Biochemist: The target is the ribosome maturation factor RimM from Alphaproteobacteria: MYSKDFILVGSIVGLHGLRGYLKVKSFLENPKDIFKFDEYFINKLSFSSILLKFNKKSVFICELVGINSIEEAKKFVNNDIFIYKSSLPKIDKDETYLNDLISFNVELESGLYLGELVKFYDFGAGPIIGVKQGHKEKMLPFSDNFIINIDQDLRVITLSSNIKTLIN

The starting design is a 67-residue minibinder: ETLRELLRRHYSDADTERILRALSDESELGARAIIQYGVGKGLTGEEFLEAPLRQRAQAGQARYRRR

How does it sit?

Structural biologist: All structures and binding outcomes here are computed, not measured. The binder's helix 3 lies against target F123 and M139, and helix 4 against target L8 and F27. A short binder strand pairs with the target backbone at T96, with nearby arginines meeting acidic target residues. Each variant is compared with its parent, the best design so far.

Biochemist: After Q61Y, does binding go down?

Structural biologist: No, it is predicted to go up. The helix 4 glutamine only grazes the target. Tyrosine rests against target F27 and L28 and hydrogen-bonds to the backbone of F27 and E29, plausibly anchoring the helix end. It is kept.

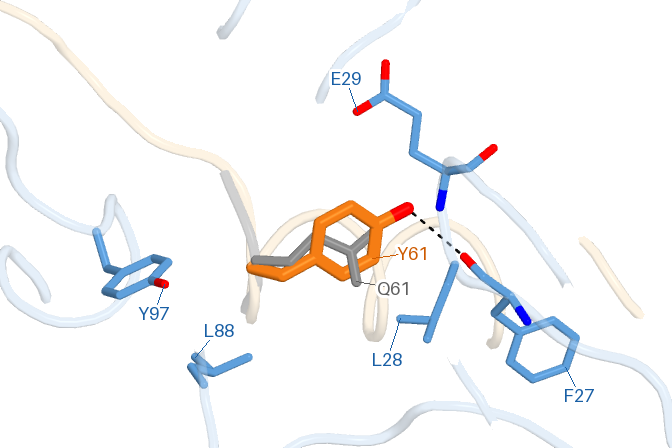
Q61Y beside target F27, L28 and E29, with the old side chain gray, the new one orange and target residues blue. Here and below, any dashes link polar atoms that lie close in one sampled model; the text follows the consensus of the predictions, so the two can differ.

Biochemist: Suppose L53F and R67K are introduced. What happens?

Structural biologist: Predicted binding weakens, so the parent stays. Binder L53 sits against target L8 and F27, while the binder's terminal R67 forms a salt bridge with target D144. The ring may fit poorly, or lysine may pair less well, but there is no reliable structure to tell.

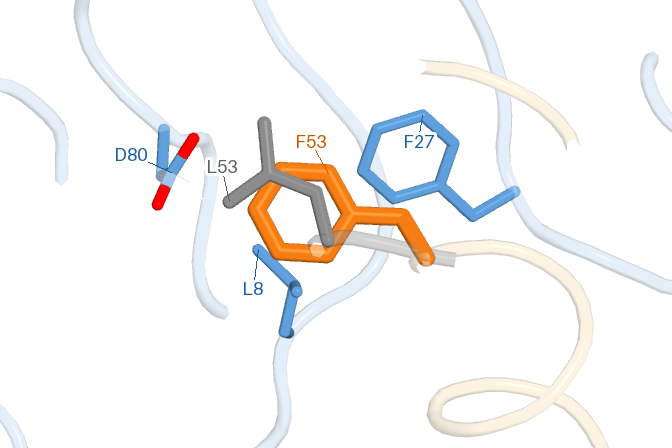
L53F beside target L8, F27 and D80.

Biochemist: Is A57W with R63W better, worse or a tie?

Structural biologist: Far worse in the prediction, and both are dropped. A57 in helix 4 nestles against target L8 and F27, and R63 in the binder's strand meets target Y97. Either tryptophan could crowd its site, though the variant's placement is uncertain.

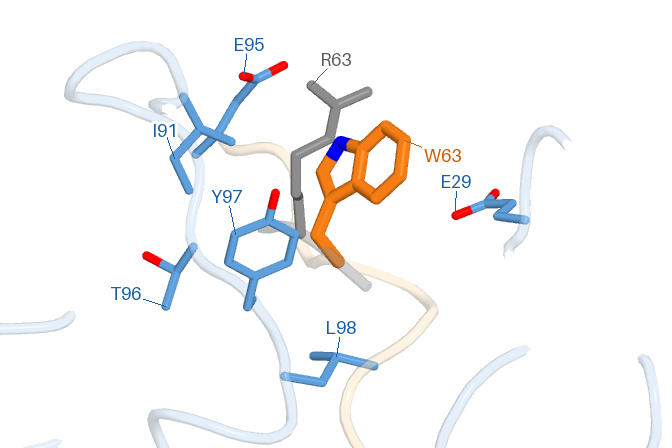
R63W beside target I91, E95 and Y97.

Biochemist: Might G30P, Y37F and G60T together bind more poorly?

Structural biologist: Yes, poorer binding is expected, and none is kept. Binder Y37 touches target F123, while the glycines, in helices 3 and 4, make little contact. Proline could distort its helix, or threonine crowd target I7 and N99, but no dependable pose settles it.

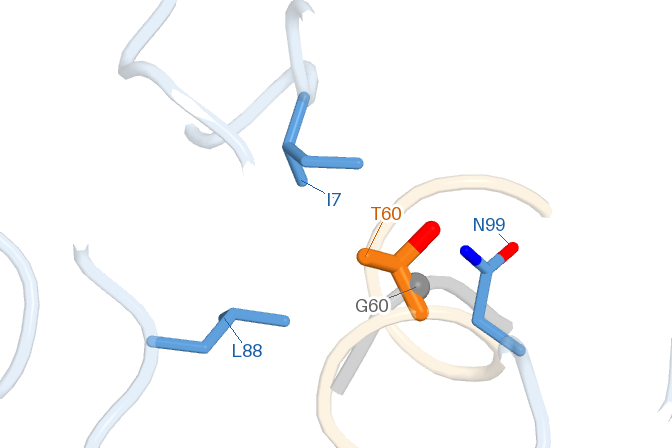
G60T beside target I7, L88 and N99.

Biochemist: What's the verdict on Y37H, A62R and Y64F?

Structural biologist: Favourable: modelled binding improves, and all three carry forward. Binder H37 still meets target F123. The loop's R62 keeps its backbone bond to target L98 and adds a salt bridge to target D122. Binder F64 stays against target F142, I147 and I150 but loses the hydrogen bond to D144. The new charge pair may help, though no substitution is isolated.

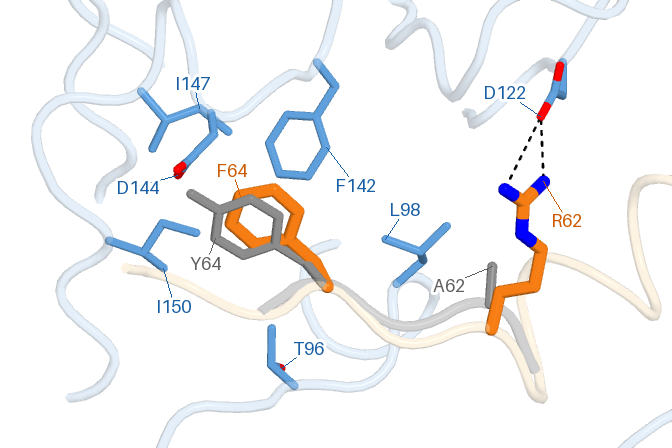
Y64F and A62R beside target L98, D122, F142 and D144.

Biochemist: Does Q55L weaken or strengthen the grip?

Structural biologist: It greatly weakens this parent's predicted grip and is set aside. The helix 4 glutamine lies against target Y121 and hydrogen-bonds to the backbone of target D122. Leucine's side chain cannot make that bond, which may matter in this parent, although its pose is unresolved.

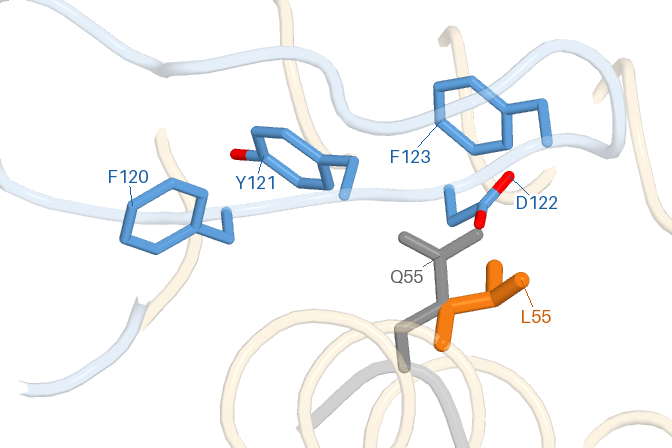
Q55L beside target Y121, D122 and F123.

Biochemist: Does binding drop after I34M and A51F?

Structural biologist: No, predicted binding rises sharply, and both stay. M34 in helix 3 keeps isoleucine's contacts with target Y121 and F123. F51 in helix 4 reaches target F123, where alanine has no lasting contact. Together they may bury that ring more fully.

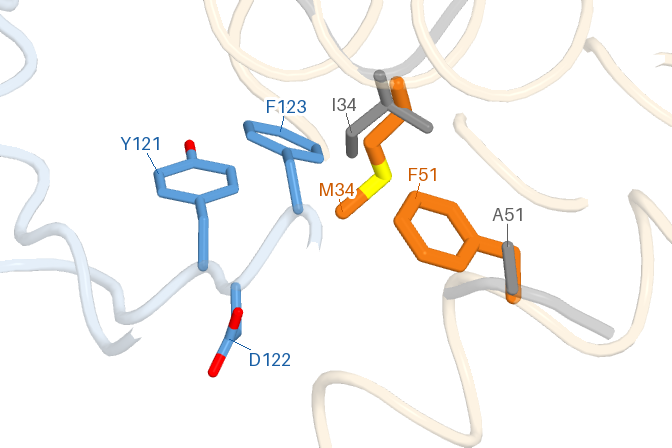
I34M and A51F beside target Y121 and F123.

Biochemist: What would happen with E26L and G60I?

Structural biologist: Binding is expected to weaken greatly, so neither stays. Leucine removes the charge that pairs the binder's loop with target K119. Isoleucine adds bulk near target I7 and N99, where only glycine may fit. With no trustworthy pose, either could be responsible.

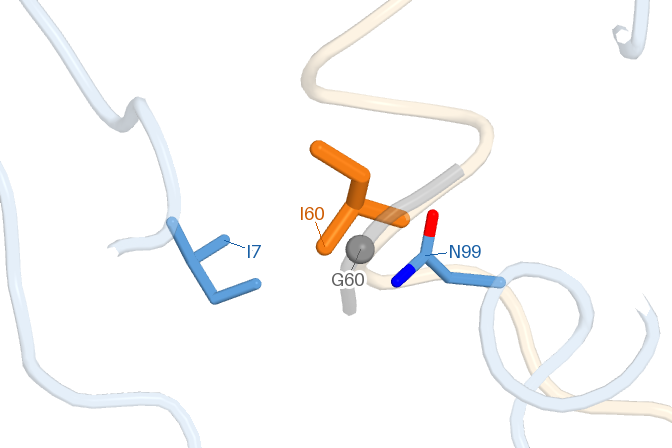
G60I beside target I7 and N99.

Biochemist: How would you tag L53R: better, worse or tie?

Structural biologist: Roughly a tie in predicted binding, so the parent stands. Arginine keeps contact with target F27 but trades packing against target L8 for a salt bridge with D80. The gain and loss may cancel.

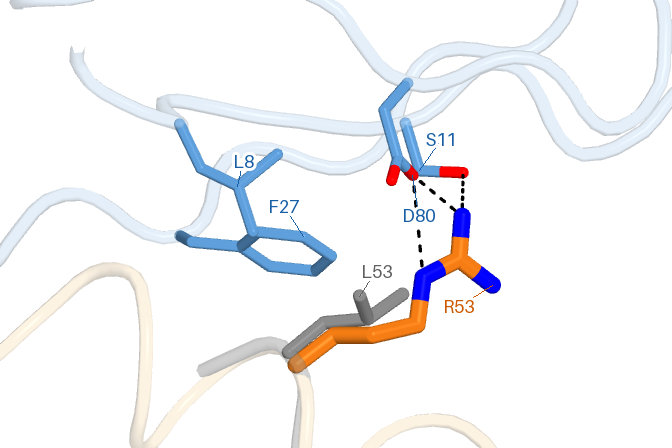
L53R beside target L8, F27 and D80.

Biochemist: Might Q55L with F64Y bind more poorly?

Structural biologist: No, better binding is predicted, and both are adopted. Binder L55 lies against target Y121 and D122 without glutamine's hydrogen bond, while binder Y64 regains its bond to target D144. So leucine can be accommodated at 55. The restored tyrosine, or the M34 and F51 now in the binder, may make the difference, but the contacts don't establish why.

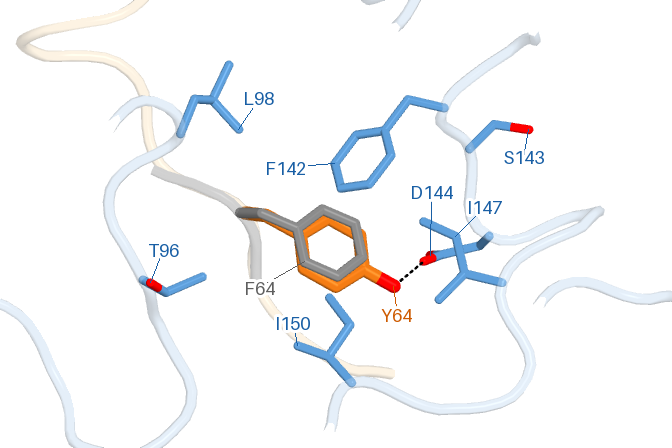
F64Y beside target F142, D144, I147 and I150.

Biochemist: And the verdict on E26Y?

Structural biologist: Favourable, with stronger computed binding, so it joins the parent. This loop position gives up its salt bridge to target K119 and instead lays a ring against K119 and Y121. That packing seems to outweigh an ion pair, though contacts also shift elsewhere.

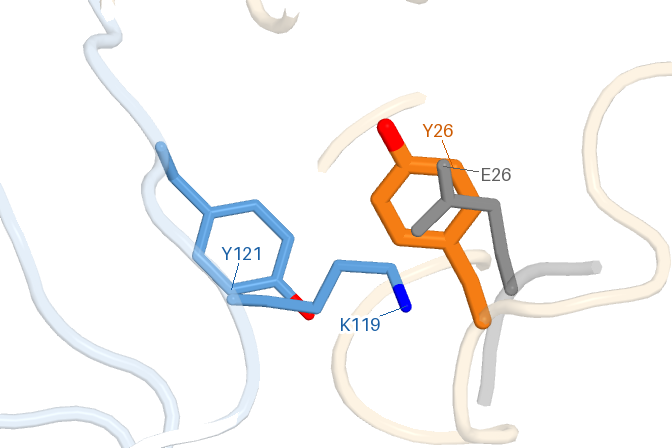
E26Y beside target K119 and Y121.

Biochemist: Do Y26D and R56Y loosen or tighten the hold?

Structural biologist: They loosen it greatly in the prediction and are discarded. Aspartate removes the ring lying against target K119 and Y121, while tyrosine replaces a flexible helix 4 arginine touching target L8. Lost packing or a poor fit could explain it, but the arrangement is uncertain.

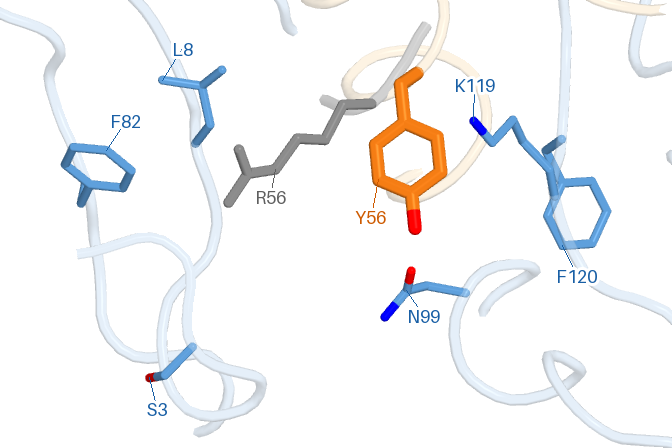
R56Y beside target L8, F82 and F120.

Biochemist: With A57P and A59S, does binding go down?

Structural biologist: Yes, predicted binding falls steeply, and the parent stays. Both alanines are in helix 4, with 57 facing target L8 and F27, and 59 facing target F120. Proline may disrupt the helix, and serine may suit a nonpolar contact poorly. No reliable structure separates those possibilities.

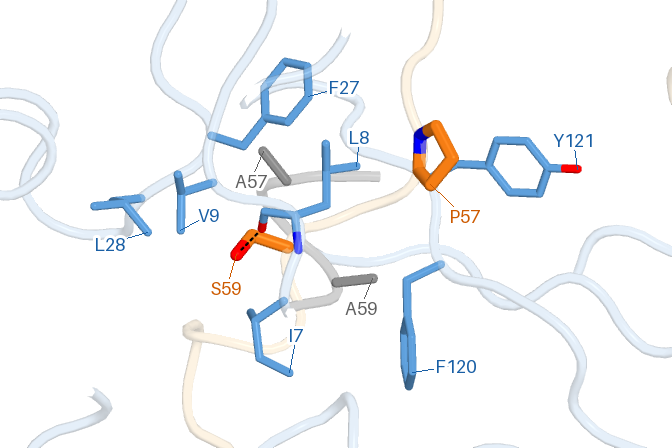
A57P and A59S beside target L8, F27 and F120.

Biochemist: Suppose D25E goes in. What follows?

Structural biologist: Little change is predicted, and it isn't kept. The binder's loop exchanges a backbone hydrogen bond to target K119 for packing against that lysine. The same charge on a longer side chain apparently adds little.

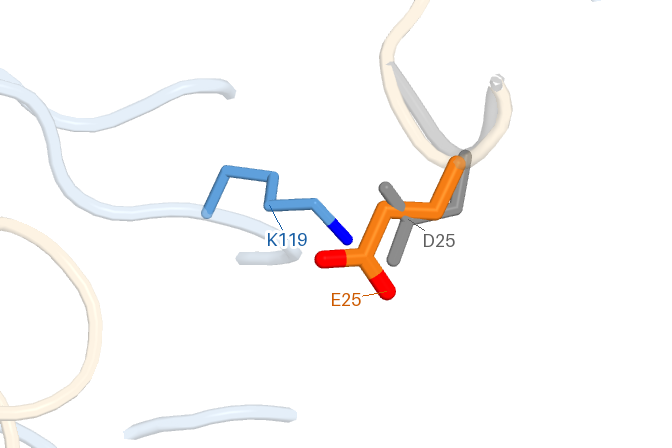
D25E beside target K119.

Biochemist: Better, worse or tie for E50H?

Structural biologist: Far worse, as modelled, so glutamate remains. In helix 4 it forms a salt bridge with target K25, which a mostly neutral histidine would not replace. The variant cannot be placed with confidence, but this lone substitution suggests the charge matters.

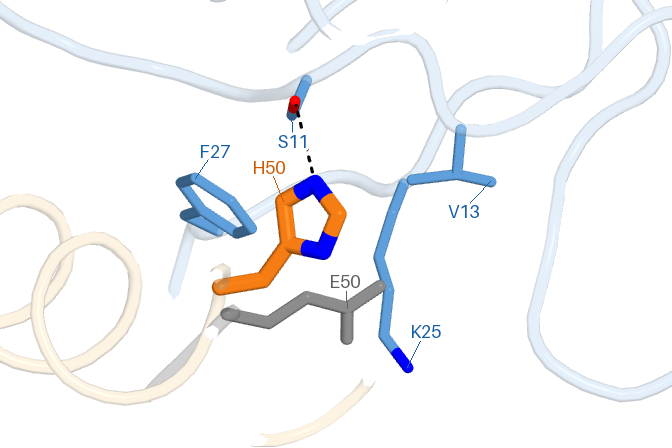
E50H beside target V13, K25 and F27.

Biochemist: Should we expect poorer binding from Y64L with R66Q?

Structural biologist: No, similar binding is expected, and the parent is retained. Binder L64 still meets target F142, I147 and I150, without the bond to D144. Binder Q66 loses its contacts with target K93 and I150. Both keep their backbone pairing, with target T96 and D94 respectively, which may explain the tolerance.

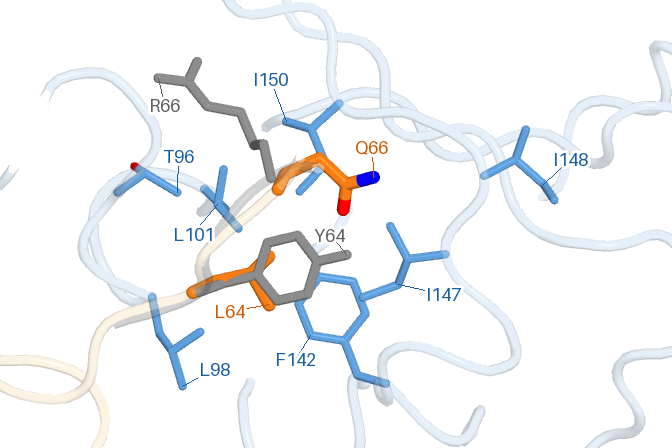
Y64L and R66Q beside target T96, F142, I147 and I150.

Biochemist: Which design comes out best overall?

Structural biologist: The one carrying E26Y, I34M, Y37H, A51F, Q55L, Q61Y and A62R, with position 64 back to tyrosine. It has a confidently modelled interface and is predicted to bind far better than the start: ETLRELLRRHYSDADTERILRALSDYSELGARAMIQHGVGKGLTGEEFLEFPLRLRAQAGYRRYRRR

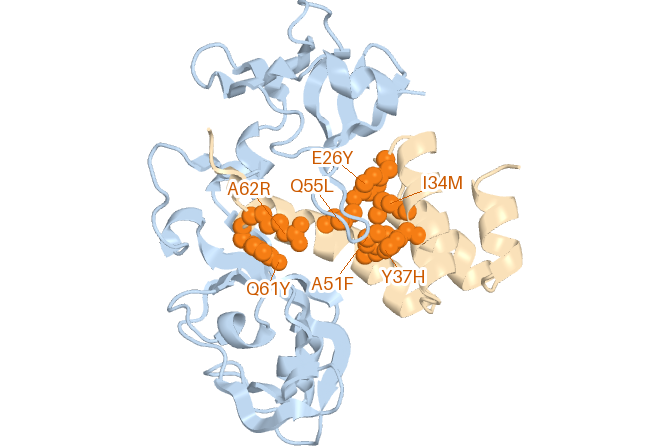
The whole final complex, with the target pale blue, the binder pale orange and side chains that differ from the start as orange spheres.

Biochemist: What does this target want from a binder?

Structural biologist: The predictions favor tyrosine at binder 61, by the target's F27 to E29 loop, and at binder 26, against target K119 and Y121. Each helps on its own. They also favor keeping binder E50 opposite target K25. With support only from combined substitutions, they favor binder M34 and F51 around target F123, and binder R62 near target D122.

The binder's strand appears to need its backbone pairing and a hydrophobic side chain at 64, whose hydroxyl seems optional. Binder 53 accepts leucine or arginine, while leucine at 55 depends on context.

The predictions argue against bulk at binder 57 and 60, and against proline in the contacting helices, though those warnings all come from variants with several substitutions.